# A helical minibinder against a GYD domain-containing protein

The starting design was a 78-residue helical minibinder that lay against a GYD domain-containing protein from a Candidatus Helarchaeota archaeon.

Target sequence: MSLMKILPGKQEEAINGCEKLLEESSKGTLKGVKIHNIFIVFGKYDLVMVAEADDEVKYLEIAGRFLVNTSIETLTAIDFKEGAKVLKEIYWFKKDEII

Starting design: SMNFKTPEDFLEAFREAGREAAEAGLTREEAETAMVEAMVEAFREAKKQGTLSLVRDLQNEAKDAWFEAFEEERRRLS

Predicted structure:
């Protein structure tokens, strides 16, 4: 998941890049990356991209087109149900370590 | 070939590469392409070394360091 702030004067470039990326994803031409959605957001960020990638290098080979027109923060995300299960077993709910 | 041991090492590597791009006479657009390629290579190297979290967390700062050094060196050479 990438949180993007469009840099000053780069709106057209960033928006065009998102449109092209969505088109490439819908045609299946992105290797090792699937773009699930790109959201226009209002707040500290301008765009949120939700994607699935084989690894971070493969993701950056695609997301690199936004390095020069956005400030980009990339988060690795897991499904909440799976993540909560693991965290409860290892980190959050060990009785002796909750203080 | 560089080890990204600390944030400062990573940022300084990008500053040096930005200066080198200016010294080579690259246009801004050429330097942008070179910076993106360098970032991809940094991620490839970080993957091999197990330091992806370091480079991921600093990618915006490294980008800024590259272009700050690039523009500063261009001013010195002009």

Helix 2 of the binder ran along the target helix carrying V57, L60, E61, G64 and L67. Helix 3 reached the target's E56 and L67 and the strand from T70 to I72. None of these binders was made or assayed, so all structures and binding effects are computed predictions. Each variant was built on the best design so far, called the parent.

## Helix 1 and the approach to the target's strand

The first variant carried E16->R in helix 1, where the glutamate had no steady contact with the target. Introduced into this binder, it was predicted to be neutral for binding. The arginine made no steady contact either, which probably explains why reversing the charge mattered so little. The parent was retained.

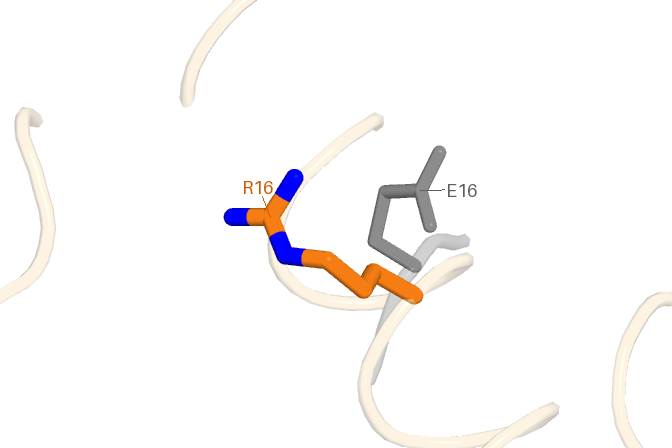
E16->R, with the old side chain in gray and the new one in orange; target residues, blue in the close-ups, are too distant to appear here. Each close-up shows one of several predicted models, with close polar atoms joined by dashes; the text counts only contacts that most of the models share.

K63->R replaced a helix 3 lysine that hydrogen-bonded to the backbone of the target's L67 and T70. The computed effect on binding was strongly positive. Arginine kept both bonds and added one to the target's S71, while the binder's L52 settled against the target's V57 and L60 and helix 2 gave up some packing. The broad guanidinium group can donate hydrogen bonds in several directions, which likely suited this cluster of acceptors. This variant became the parent.

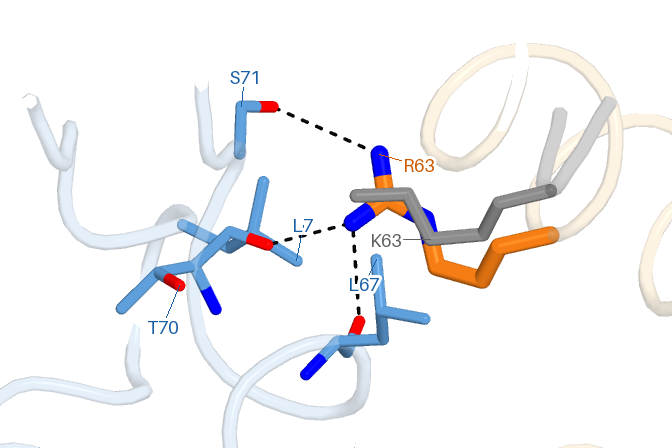
K63->R beside the target's L7, L67, T70 and S71.

Next came V36->K + L52->V + R63->A. V36 had grazed the target's G64, R65 and V68, L52 had rested on E56, V57 and L60, and R63 had made the bonds just described. Against the parent, predicted binding was far worse. K36 lay against the target's R65 and V68, but V52 no longer reached L60, and A63 only brushed L67. Losing the arginine's hydrogen bonds was a plausible cause, although the three substitutions were not separated.

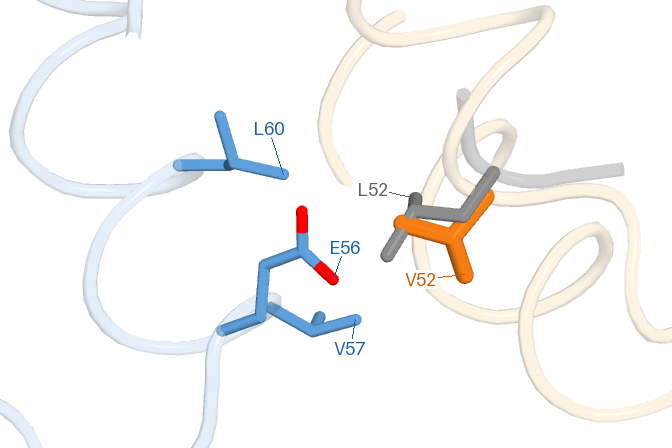
L52->V beside the target's E56, V57 and L60.

R44->L + N60->Q changed both contacting helices. R44 had formed a salt bridge with the target's E61, and N60 had touched S71 and hydrogen-bonded to the backbone of I72. The pair was a large setback for predicted binding. The variant could not be placed reliably on the target, so its contacts were unknown and neither substitution could be singled out.

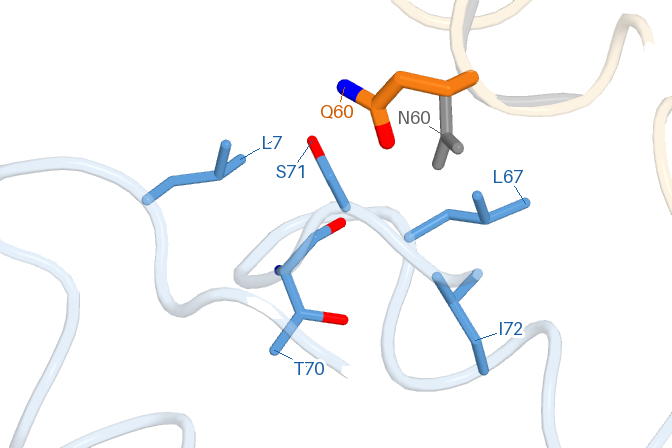
N60->Q, laid onto the parent's pose, near the target's L67, T70, S71 and I72.

## Helix 3 and its neighbors

R56->Q + D64->E altered an arginine that paired with the target's E56 and lay across L60 and T74, along with an aspartate that had no steady partner. The computed outcome was negative for binding. Q56 only skimmed the target's E56 and T74, and E64 found no partner. Helix 2 regained some packing, while L52 slipped off the target's V57 and L60. A shorter, uncharged side chain at 56 probably contributed, since it could not preserve the salt bridge.

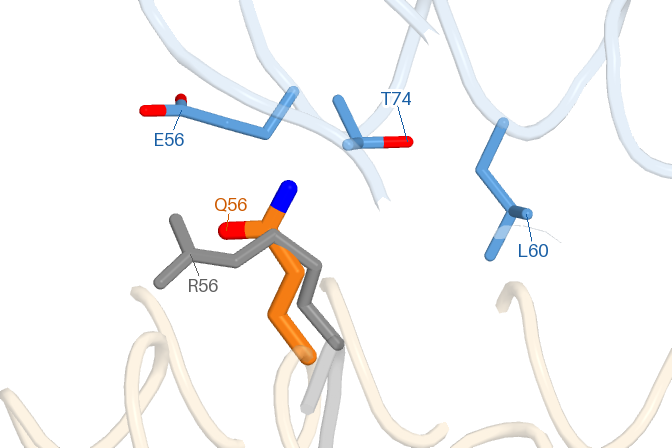
R56->Q beside the target's E56, L60 and T74.

In V36->A + R56->D + Q59->W, the lightly engaged V36 and the salt-bridging R56 were replaced together with Q59, which had rested on the target's L67. The variant was predicted to bind far worse than the parent. W59 spread over the target's L60, A63, G64, L67 and I72 and hydrogen-bonded to the I72 backbone. However, A36 lost contact, and D56 hardly reached L60 and T74. Placing an acid near the target's E56 may have outweighed the new packing, though the tryptophan's own effect was unknown.

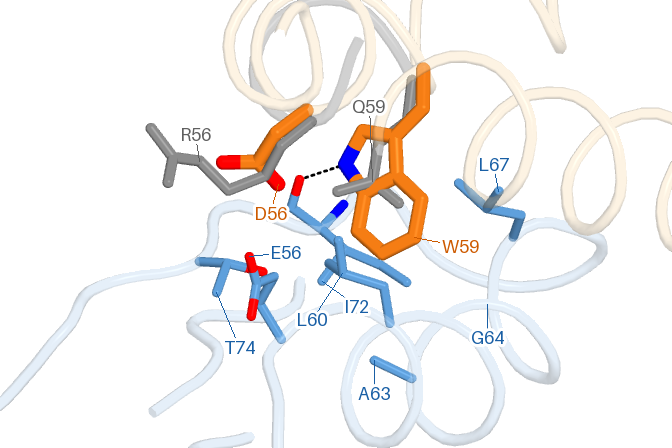
Q59->W + R56->D among the target's E56, L60, A63, G64, L67, I72 and T74.

R44->H + R63->M replaced the arginine paired with the target's E61 and the one bonded to L67, T70 and S71. In this binder, the combination was a major setback for modelled binding. H44 touched the target's V57 and hydrogen-bonded to E61, while M63 simply leaned on L67. Histidine is usually uncharged and methionine's side chain donates no hydrogen bonds, so either replacement could have been costly.

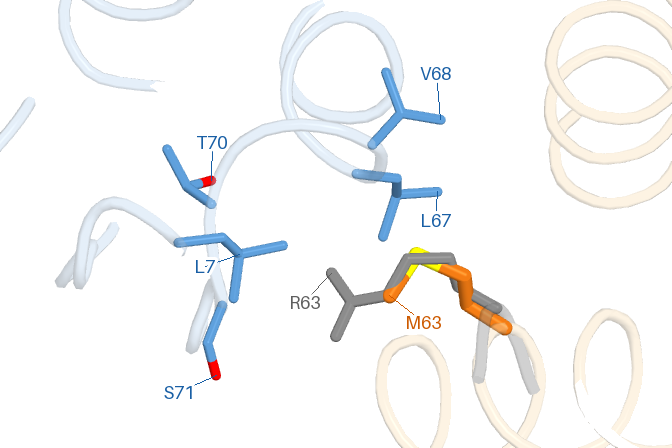
R63->M beside the target's L67, V68, T70 and S71.

N60->M changed only the asparagine that touched the target's S71 and bonded to the I72 backbone. Its computed effect on binding was negative. Methionine lay against both residues without the hydrogen bond, and the binder's L52 and R56 lost contact with the target's L60 and T74, respectively. The exposed strand backbone apparently favored a polar partner over added hydrophobic surface.

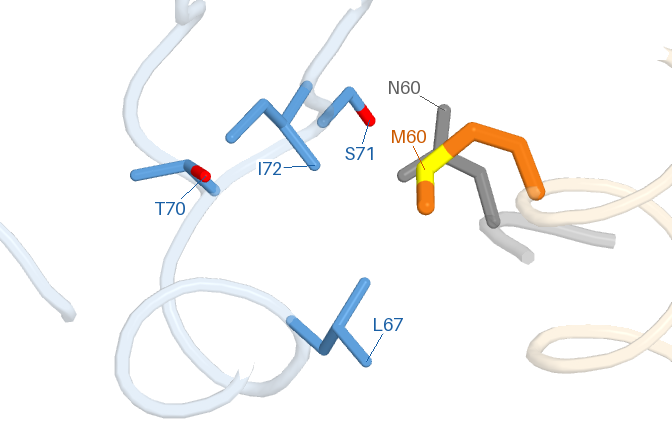
N60->M beside the target's L67, T70, S71 and I72.

L52->W enlarged the leucine that sat on the target's E56, V57 and L60. Relative to the parent, predicted binding was much worse. Of those three, tryptophan touched only E56. The binder's K47 gained a salt bridge to that glutamate, but R56 lost its own, and R63 lost its bond to the target's S71. The bulky ring probably fitted poorly and shifted helix 3, disturbing contacts well beyond its own site.

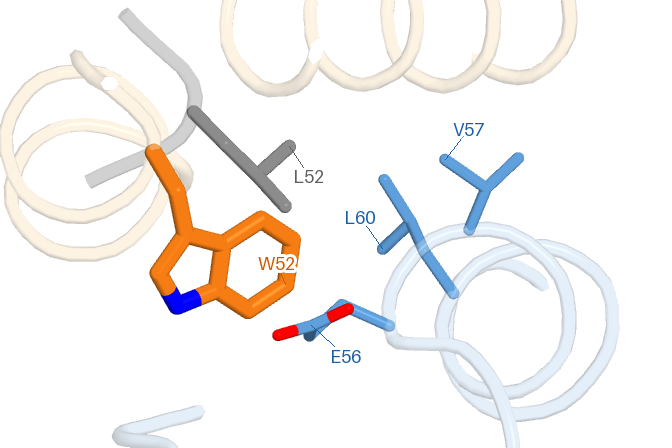
L52->W beside the target's E56, V57 and L60.

## Helices 2 and 3 across the target's face

F10->L + F43->L replaced two phenylalanines: F10 in helix 1 had no steady target contact, and F43 in helix 2 rested on the target's L60. Together they were an improvement for predicted binding. L10 stayed clear of the target, L43 touched both L60 and E61, and the binder's R44 now lay against E61 as well as pairing with it. Either closer seating or a change within the binder could have helped. Both substitutions entered the new parent.

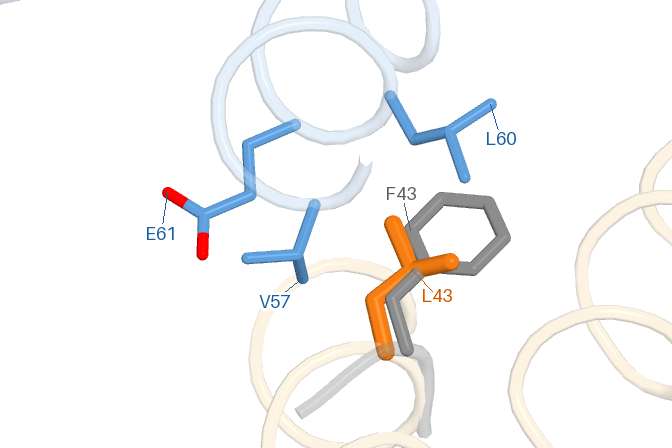
F43->L beside the target's V57, L60 and E61.

E32->L + R44->A removed two charges. E32 had touched the target's V68 while lying near the like-charged E13, and R44 had been paired with E61. The computed outcome was strongly negative for binding. L32 kept the V68 contact, A44 had no steady partner, and R63 lost its bond to the target's S71. Any relief of repulsion at 32 was probably too small to offset losing the salt bridge.

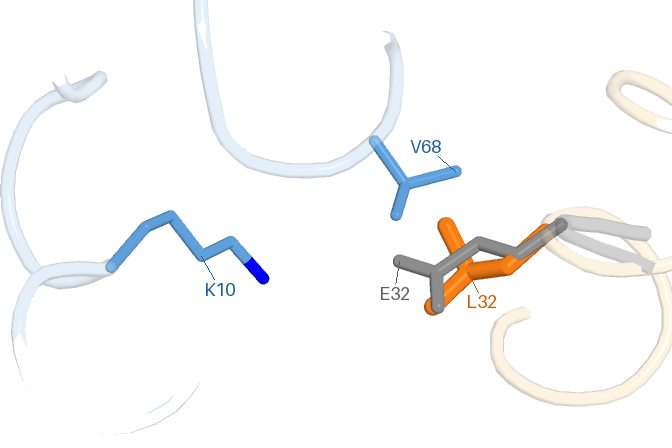
E32->L beside the target's K10 and V68.

The next variant was M39->Q + K47->H + N60->T. M39 had touched the target's L67, K47 had paired with D55 and rested on V57, and N60 had engaged S71 and I72. It was predicted to bind far worse than the parent. Q39 and T60 preserved their predecessors' contacts, whereas H47 kept only V57, and the binder's Q59 came off the target's L67. The missing salt bridge and a more polar neighbor for L67 were both possible causes.

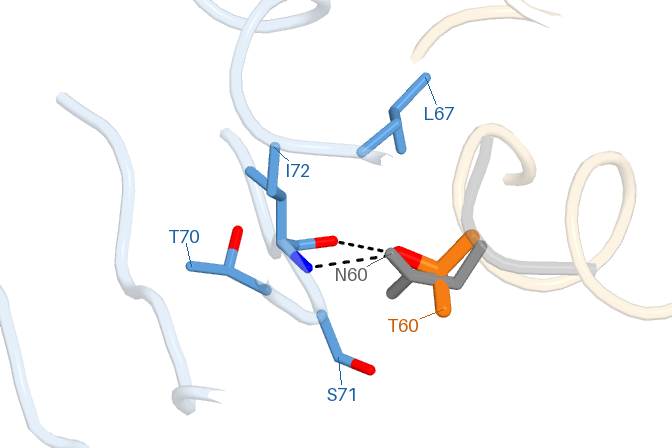
N60->T beside the target's L67, T70, S71 and I72.

L43->F + R56->M changed the leucine touching the target's L60 and E61 and the arginine spanning E56, L60 and T74. Introduced into this parent, the pair was a setback for predicted binding. F43 touched only L60, and M56 covered L60 and T74 without pairing with E56. The result suggested that packing alone could not replace the charge at 56, though the change at 43 may have contributed.

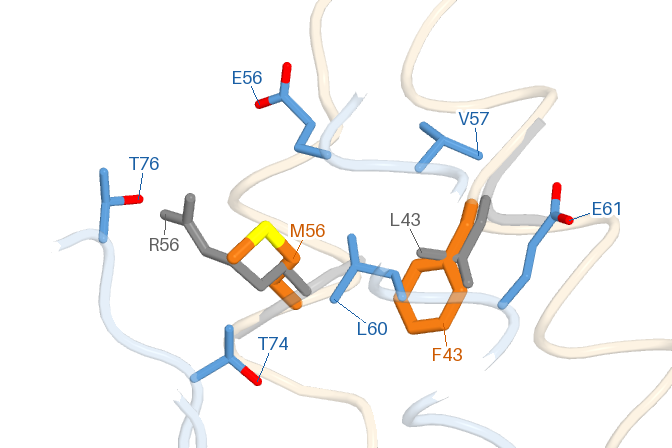
R56->M + L43->F near the target's E56, V57, L60, E61 and T74.

L43->F + R63->K combined the same change at 43 with replacement of the arginine engaging the target's L67, T70 and S71. The computed effect on binding was strongly negative. Lysine kept the backbone bonds but lost the S71 bond and the packing on L67, although the binder's N60 picked up a bond to S71. This agreed with the earlier single substitution: positive charge alone seemed insufficient at 63.

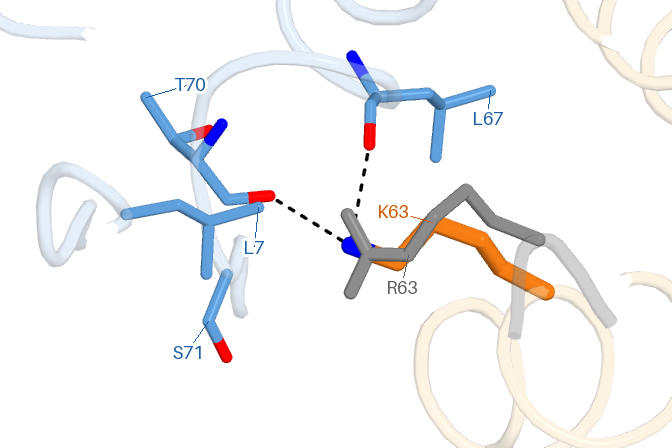
R63->K beside the target's L7, L67, T70 and S71.

R56->H changed only the arginine that paired with the target's E56 and covered L60 and T74. Compared with the parent, predicted binding was far worse. Histidine kept that packing and added a hydrogen bond to the T74 backbone, but the salt bridge vanished, and the binder's L43, R44 and L52 each lost some packing. Every replacement at 56 had removed this ion pair, which pointed to a need for a long, positive side chain.

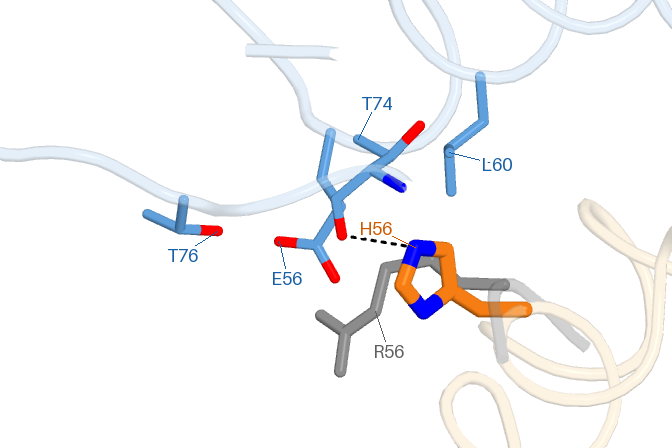
R56->H beside the target's E56, L60, T74 and T76.

E16->R + V40->A + L43->F changed a glutamate away from the interface, a valine touching the target's E61, and the leucine touching L60 and E61. The combination was an improvement for predicted binding. R16 made no steady contact, A40 still touched E61, and F43 touched only L60. The contacts did not explain the gain, although alanine may have left more room for the phenylalanine. All three substitutions were kept.

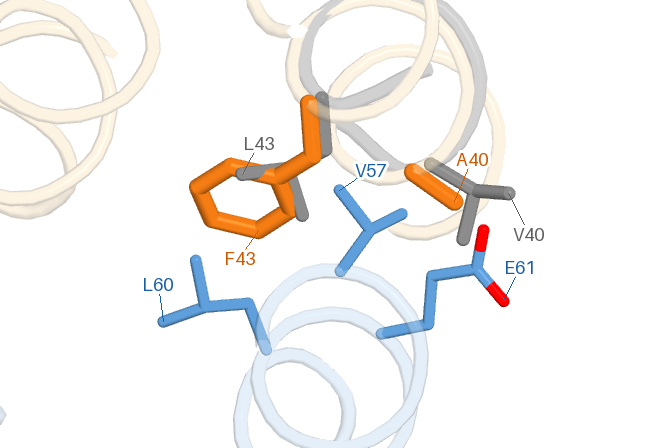
L43->F + V40->A beside the target's V57, L60 and E61.

## What the target wants from a binder

That last variant was the best overall, with a confidently modelled interface and far better predicted binding than the start. Its net changes were F10->L, E16->R, V40->A and K63->R.

Final design: SMNFKTPEDLLEAFRRAGREAAEAGLTREEAETAMVEAMAEAFREAKKQGTLSLVRDLQNEARDAWFEAFEEERRRLS

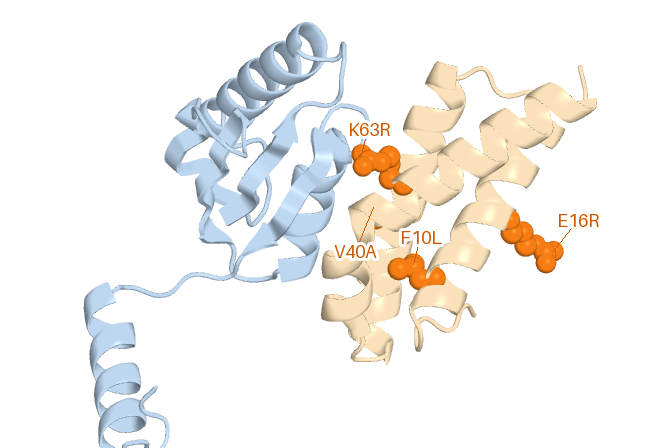
The final complex, with the target in pale blue, the binder in pale orange and side chains that differ from the start as orange spheres.

The predictions favored arginine at binder position 63, bonding to the target's S71 and the backbone of L67 and T70, and a polar residue such as asparagine at 60 for the I72 backbone. They also favored long, positive side chains facing the target's acids: R56 for E56, R44 for E61 and K47 for D55. The evidence for R44 and K47 came only from combined substitutions.

Between these polar contacts, the favored designs covered the target's V57 and L60 with leucine at 52, L60 with phenylalanine or leucine at 43, and L67 with M35, M39 and Q59. Alanine sufficed at 40. The predictions argued against a bulky ring at 52 and against trading salt bridges or backbone hydrogen bonds for extra hydrophobic contact.